# Fitting a minibinder to a cupin domain, change by change

A proline sits between an arginine and an aspartate in a loop of our target, an (S)-ureidoglycine aminohydrolase cupin domain-containing protein. It offers a binder a small nonpolar ring flanked by opposite charges.

The target sequence: MSAISVAGQGPTQSERTVDFPRPDRLVKGNPERHTCSLYEHPNMDCGIWQCEVGAWNIVFAPNKQEFFTVIEGHVRIHHKHSNIMIEVGPGEAGIIPPGFEGTFEVVEAVKKYYVNVAV

The starting design, a 94-residue minibinder: GKSAEEKILAFIAALRAEMLEAERKGGVSGAFEVISHSSRRAYEFFEKNGFSKEYYKYFFKFLYAFYDRLKDRLSPAQRRVMRRILEDGDVDFQ

Backbone model:
């Protein structure tokens, strides 16, 4: 039996972790990243994520996608092989599709809710 | 002076020693704290010395050995961090 989880009403008894961008993919800064995991499943995980200003290259696996909504701050997502760039600010949401290659840039320290789905 | 490879292997040896001591003092969580911050430390070390990115293979080999040894004792969230570091990325580093 699963319990209903609530995001955005303050801390829960969820596990928090700190990490940093993979060093061979770092583009700008060396931002500290915080993850407060709210739900873990083999095919889906979600939580609250915060990150300092910085940028790093990302490569999504072919079976993975992410929906996220920005609560605070501002991000830019750059395509690897084009001049296409997407900006996401507070109150907006983005989707990173399977197999995406590009650069994730935090322009202002960001807080987002995220859901990763692996199928 | 010492080659890039020799300097990097010495850095890795020091990092391993620190991780093992942290594990002795604080268990798996102590070791994990050292490891979760190690990406930043490796980046700073490489930048300071101007090493080629190809040499990151030694750092990732160390991380993979750590993960392989401890993965069954890590929490689900800790395992996600390790997979983010060891595997290709994501917005949250998956």
């Amino acid at each position: 039996m699963s319990a209903i989880s609530v995001a955005g009403q303050g801390p829960t008894q969820s596990e928090r972790t700190v990490d940093f961008p993979r060093p061979d993919r770092l583009v700008k800064g060396n931002p500290e990243r915080h993850t407060c995991s709210l739900y873990e499943h083999p095919n889906m995980d979600c939580g609250i994520w915060q990150c300092e200003v910085g940028a790093w290259n990302i490569v999504f696996a072919p079976n993975k996608q992410e929906f996220f909504t920005v609560i605070e701050g501002h991000v830019r997502i750059h395509h690897k092989h084009s001049n296409i760039m997407i900006e996401v600010g507070p109150g907006e949401a983005g989707i990173i599709p399977p197999g995406f290659e590009g650069t994730f840039e935090v322009v202002e320290a960001v807080k987002k809710y995220y859901v990763n789905v692996a199928v | 002076g010492k080659s890039a490879e020799e300097k990097i292997l010495a850095f890795i040896a020091a990092l391993r020693a620190e991780m093992l001591e942290a594990e002795r003092k604080g268990g798996v969580s102590g070791a994990f704290e050292v490891i979760s911050h190690s990406s930043r430390r490796a980046y700073e070390f490489f930048e300071k010395n101007g090493f080629s990115k190809e040499y990151y293979k030694y750092f990732f080999k160390f991380l993979y050995a750590f993960y392989d040894r401890l993965k069954d004792r890590l929490s689900p969230a800790q395992r996600r961090v390790m997979r983010r570091i060891l595997e290709d990325g994501d917005v949250d580093f998956q």

All structures and outcomes here are computed, by comparing predicted interfaces, and none is measured.

That proline is target P23. The binder's second and third helices meet its loop, while the fourth helix and the tail reach neighbouring strands. Each trial makes one change to the working design, the best so far, and is judged against it.

## F60K

Can lysine replace binder F60, which rests against target R22, P23 and D24 from helix 3? Predicted affinity falls. The binder shifts, and K60 touches only R22, bringing like charges together. Repulsion and the loss of the ring against proline are both plausible causes.

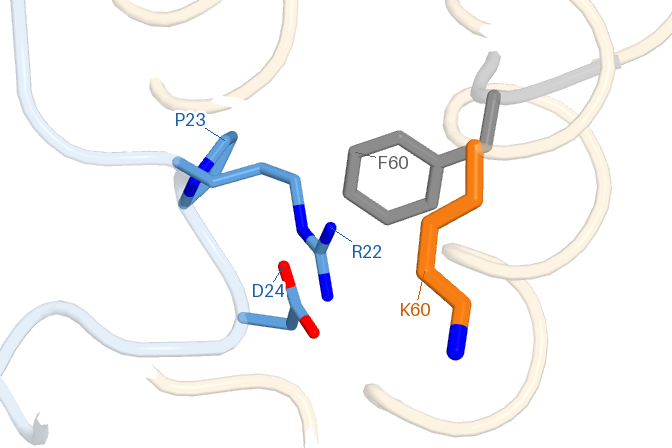
F60K beside target R22, P23 and D24, with the old side chain gray, the new one orange and target residues blue. Each close-up shows one of several predicted models, with close polar atoms joined by dashes; the text counts only contacts that most of the models share.

## S39D

Binder S39, in helix 2, only grazes target F20, P21 and P23. What does aspartate do here? It brings a large predicted loss, and the binder cannot be placed reliably. Possibly a carboxylate is costly to bury beside nonpolar rings and backbone oxygens.

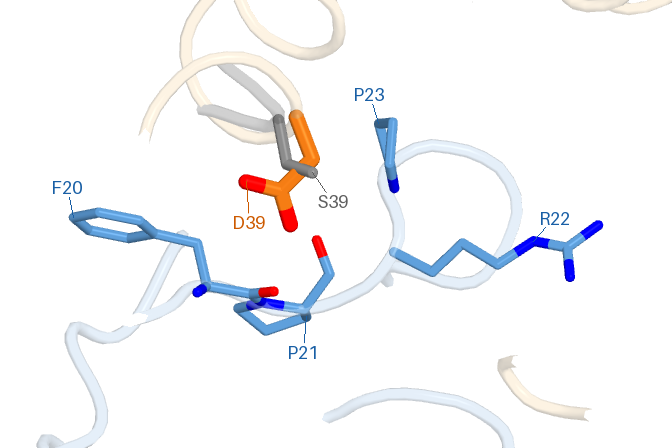
S39D laid onto the earlier design's pose, with target F20, P21, R22 and P23.

## Y43D

What about aspartate a turn further along, where binder Y43 lies against target P23 and L26? The modelled interaction gets much weaker, with no dependable arrangement to inspect. Proline and leucine probably need a broad nonpolar partner, which a short, charged side chain cannot be.

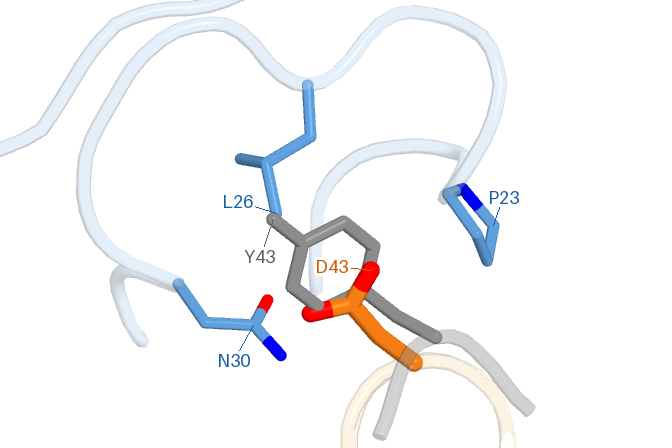
Y43D with target P23, L26 and N30.

## S39N

How does asparagine fare in place of binder S39, with its faint touch on target F20, P21 and P23? Predicted affinity rises, and S39N enters the working design.

N39 nestles against those residues and hydrogen bonds to the backbone of F20 and P21. Asparagine is about the size of aspartate, but its neutral amide can donate hydrogen bonds, which likely explains their opposite outcomes. Elsewhere, the backbones of binder L86 and E87 gain hydrogen bonds to target R22 and R25 respectively, while binder D88 loses its salt bridge to R22.

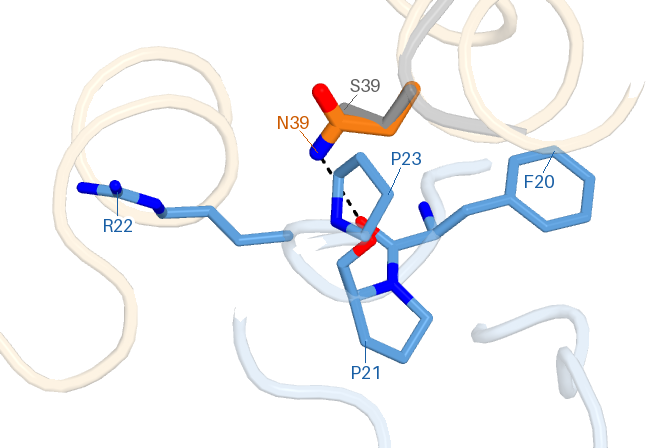
S39N with target F20, P21, R22 and P23.

## F32Y

Binder F32, in helix 2, leans on target T17. Does adding a hydroxyl matter? Predicted affinity holds about level, so F32 stays. Tyrosine makes the same contact, suggesting that the shared ring does the work.

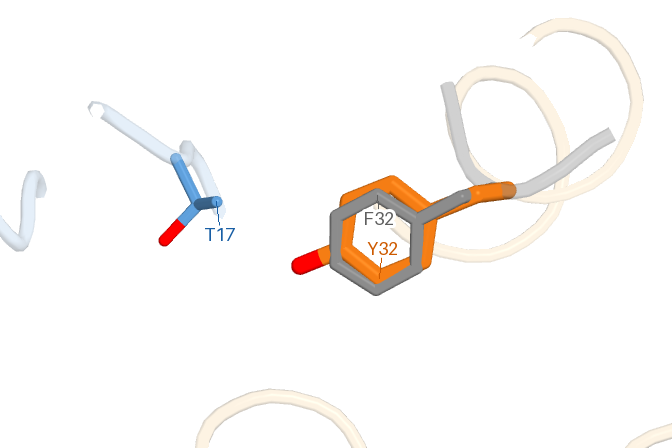
F32Y next to target T17.

## F60W

Would a larger ring suit binder position 60, where phenylalanine now touches target R22 and P23? The result is a predicted loss. W60 keeps those partners and adds target D24, but binder H37 loses contact with target V18. The extra bulk may unsettle the neighbouring helix.

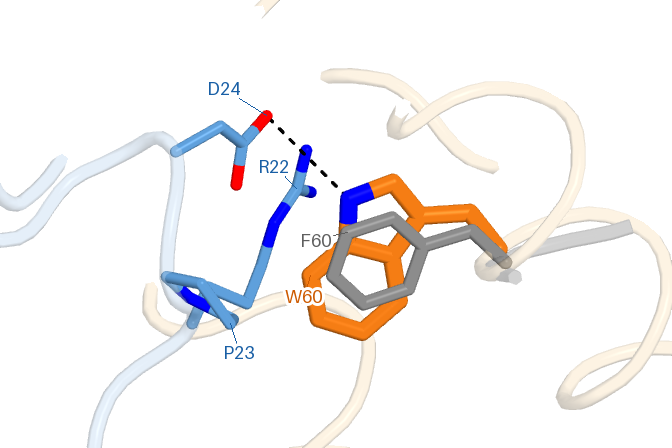
F60W with target R22, P23 and D24.

## R84L

Binder R84, in helix 4, forms a salt bridge with target D19 and a hydrogen bond to target T35. What happens with leucine, whose side chain can do neither? The modelled interaction is about as strong as before, and R84 is retained.

The backbone of L84 hydrogen bonds to target R33. Binder R83 picks up a salt bridge to target D45, while binder R80 loses its bridge to target E40. This arginine-rich helix seems able to trade partners.

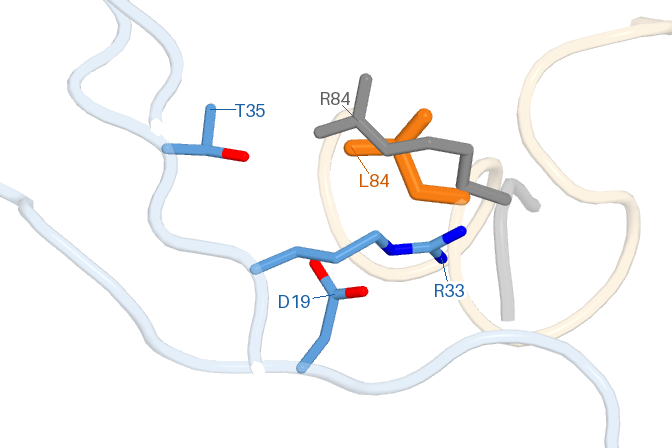
R84L with target D19, R33 and T35.

## Q78K

Also in helix 4, binder Q78 just brushes target E15. Does a positive charge make a difference? It yields a predicted gain, and Q78K joins S39N in the working design.

K78 has no lasting contact with the target, although binder A77 now rests on target E40. Longer-range attraction to this acidic area might help, but the contacts do not clearly explain the result.

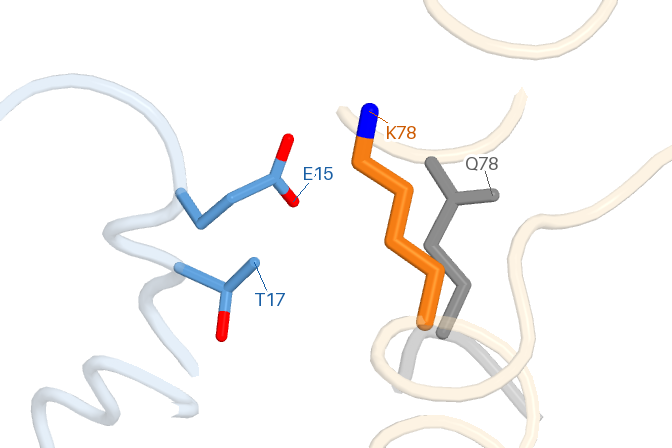
Q78K with target E15 and T17.

## Y43W

Can tryptophan take over from binder Y43 on target P23 and L26? Predicted affinity hardly moves, so tyrosine remains. W43 covers the same residues and also reaches target N30. Set beside Y43D, this suggests that an aromatic face matters more than which of these rings supplies it.

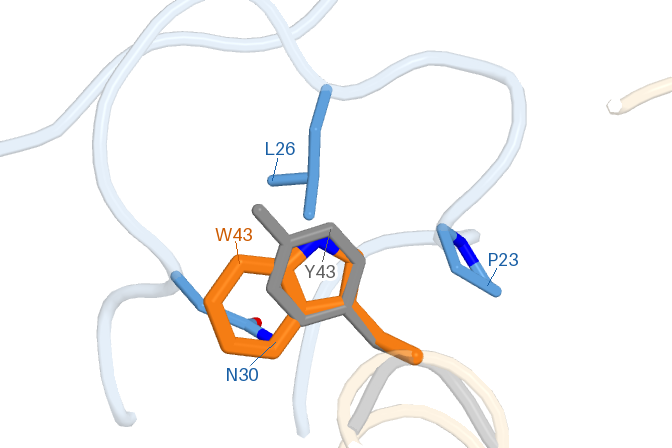
Y43W with target P23, L26 and N30.

## A10R

Binder A10, in helix 1, makes no consistent target contact. What does arginine bring? There is no appreciable predicted gain or loss, and the change is dropped. R10 finds no partner either, as expected for a position away from the interface.

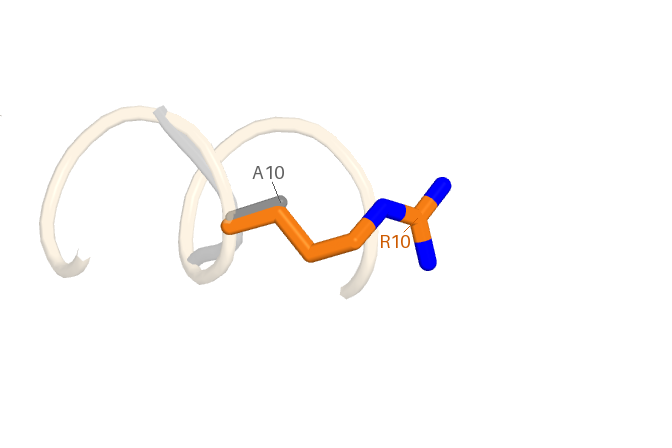
A10R, with no target residue near enough to draw.

## R40K

Binder R40, in helix 2, lies against target F20. Does it matter which positive residue sits here? With lysine, the modelled interaction is essentially unchanged, and R40 stays. K40 also touches F20, probably because both side chains offer the ring a stretch of methylene groups.

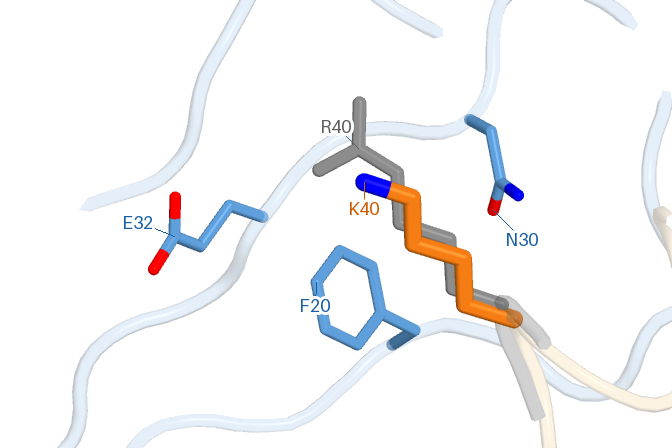
R40K with target F20, N30 and E32.

## G89W

In the binder's tail, G89 skims target V59 and F60. What follows when the smallest residue becomes the largest? Predicted affinity falls.

W89 settles on a different patch, target R22, P23 and D24, and the backbone hydrogen bonds from binder L86 and E87 disappear. Binder D92 gains a salt bridge to R22, but rearranging the tail apparently costs more than the new contacts return.

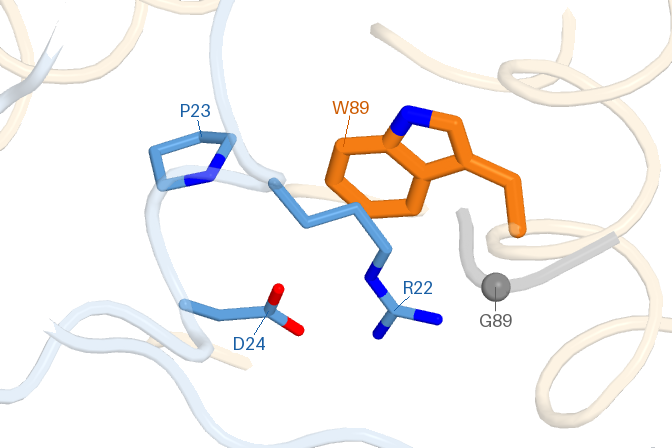
G89W with target R22, P23 and D24, the old binder laid onto the new pose.

## D88L

Binder D88 now sits against target P21, R22 and W56. It hydrogen bonds to R22's backbone, reaches target R25 through its own backbone and forms a salt bridge with target R33. Can similarly sized leucine fill in? The modelled interaction gets weaker.

L88 keeps no stable hold on the target, and binder E87 loses its hydrogen bond to R25. The carboxylate likely pins this part of the tail in place.

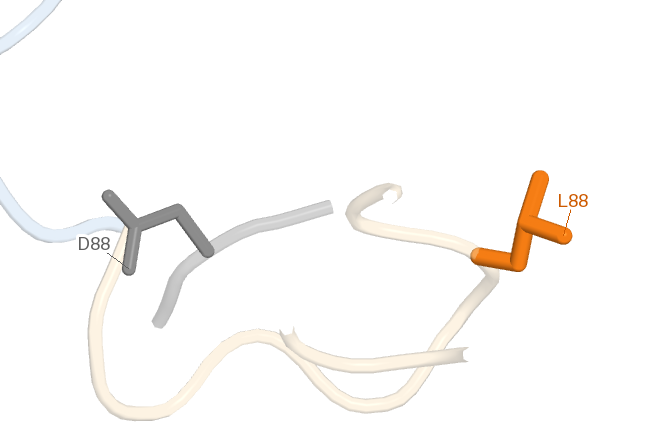
D88L, with the old binder laid onto the new pose and no target residue near enough to draw.

## R40V

How does valine compare with binder R40 as a partner for target F20? It gives a predicted loss. V40 still touches F20, but contacts shift along helix 4, where binder R84 loses the salt bridge it now makes with target D45. Since lysine is tolerated, length, positive charge or both may matter. Valine is also less at home in a helix.

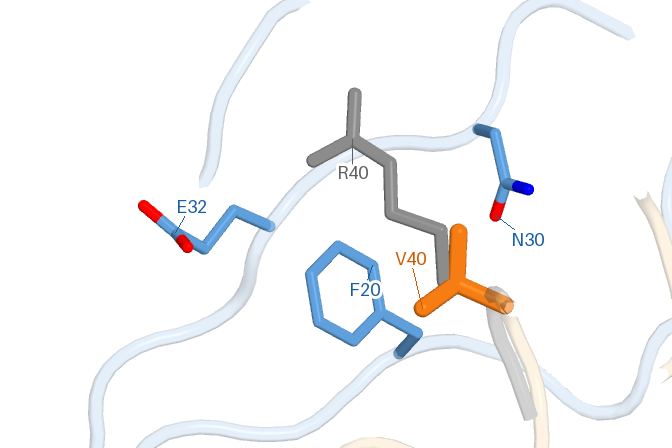
R40V with target F20, N30 and E32.

## F60D

Binder F60 contacts target R22 and P23. What if it carries a charge opposite to the arginine's? Predicted affinity falls.

D60 does form a salt bridge with R22, but it leaves P23, and binder N39 loses its hydrogen bond to target P21. With lysine, tryptophan and aspartate all predicted losses, a nonpolar ring of phenylalanine's size seems the best fit.

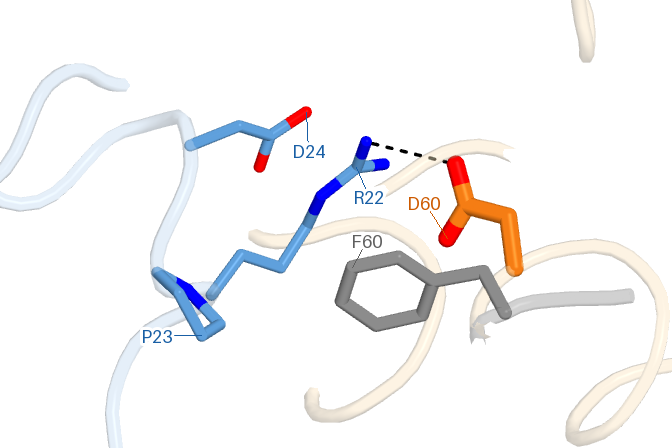
F60D with target R22, P23 and D24.

## A77Y

Binder A77 touches target E40 near the start of helix 4. What does tyrosine do in its place? The modelled interaction weakens.

Y77 spreads across target E15, T17, T35, S37 and E40, hydrogen bonding to T17. However, binder P76 and R80 lose their packing against E40, and binder V81 leaves T35. The ring may prop the helix away, gaining contacts at its neighbours' expense.

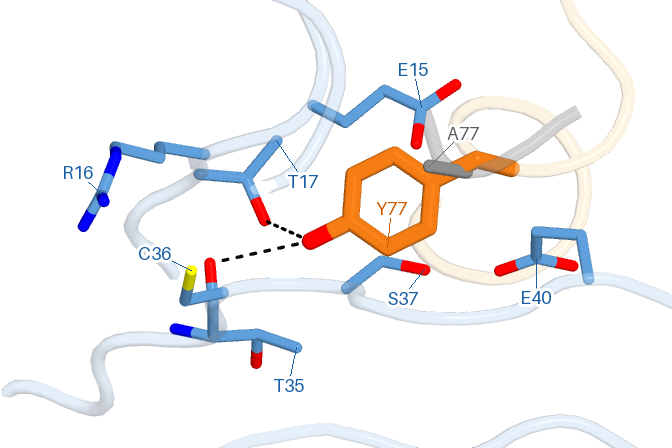
A77Y with target E15, T17, T35, S37 and E40 among the residues drawn.

## Y56R

Binder Y56, in helix 3, lies across target P23 and D24. How does arginine fare beside that aspartate? Predicted affinity falls sharply.

R56 forms a salt bridge with D24, but it also nears the positive target R22 and gives up P23. Binder F60 comes off P23 too, and binder N39 and D88 lose hydrogen bonds to the loop's backbone. The tyrosine probably supports the whole arrangement around the proline.

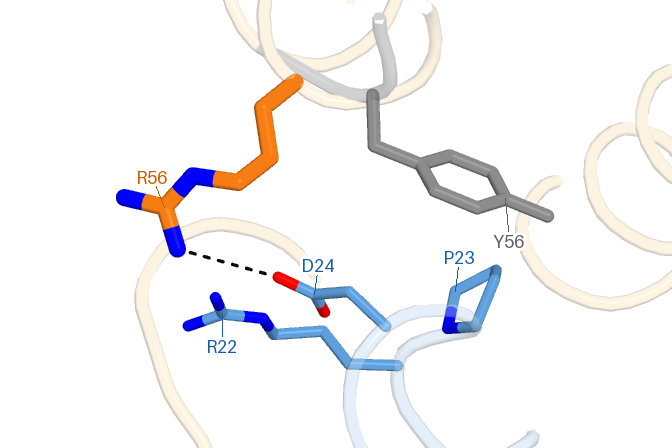
Y56R with target R22, P23 and D24.

## Q94Y

Binder Q94, at the C-terminus, has no regular partner on the target. Does tyrosine alter things? Predicted affinity stays about the same, so glutamine is kept. Y94 reaches target V59, but a contact from a presumably mobile chain end may be worth little.

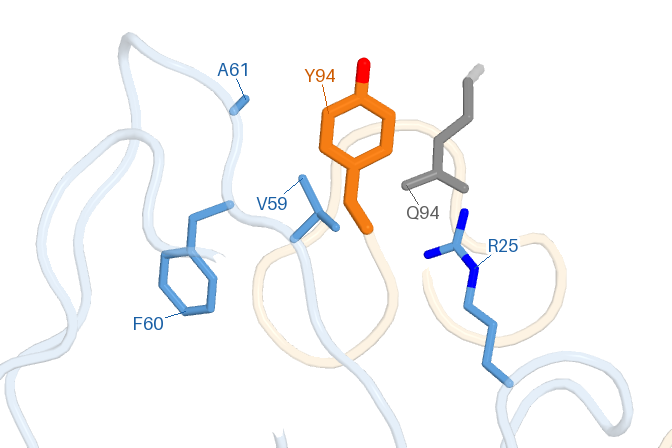
Q94Y with target R25, V59, F60 and A61, the old binder laid onto the new pose.

## The design with S39N and Q78K

The best design overall carries S39N and Q78K. Together they give a large predicted gain over the start, with a confidently modelled interface.

Its sequence: GKSAEEKILAFIAALRAEMLEAERKGGVSGAFEVISHSNRRAYEFFEKNGFSKEYYKYFFKFLYAFYDRLKDRLSPAKRRVMRRILEDGDVDFQ

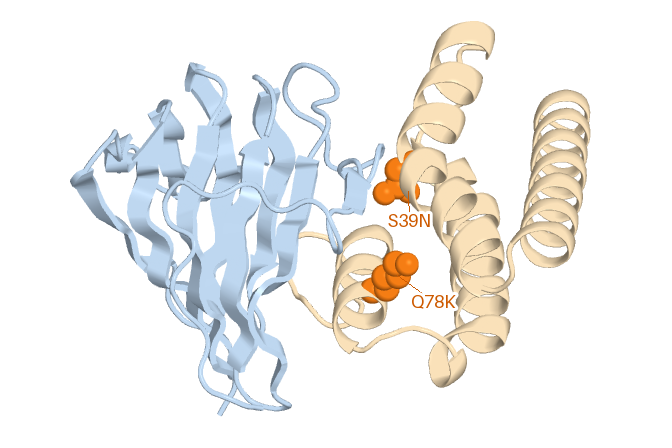
The whole final complex, with the target pale blue, the binder pale orange and the S39N and Q78K side chains as orange spheres.

## What this target wants from a binder

The predictions favor aromatic rings around target P23: tyrosine or tryptophan at binder position 43, tyrosine at 56 and phenylalanine at 60. Beside them, binder position 39 does best with a neutral amide that can hydrogen bond to the backbone of target F20 and P21. At binder position 40, a long, positive side chain suits the contact with F20.

Along helix 4, the models prefer small alanine at binder position 77 and lysine at 78, while binder R80 pairs with target E40 and D45. Binder position 84 accepts either arginine or leucine. In the tail, they favor aspartate at 88, facing target R33, followed by glycine at 89.

The predictions argue against aspartate at binder position 39, extra bulk at 60, 77 or 89, and charged replacements for the rings around the proline. Even where such a replacement makes a salt bridge with target R22 or D24, the design that keeps a ring on P23 is predicted to bind better.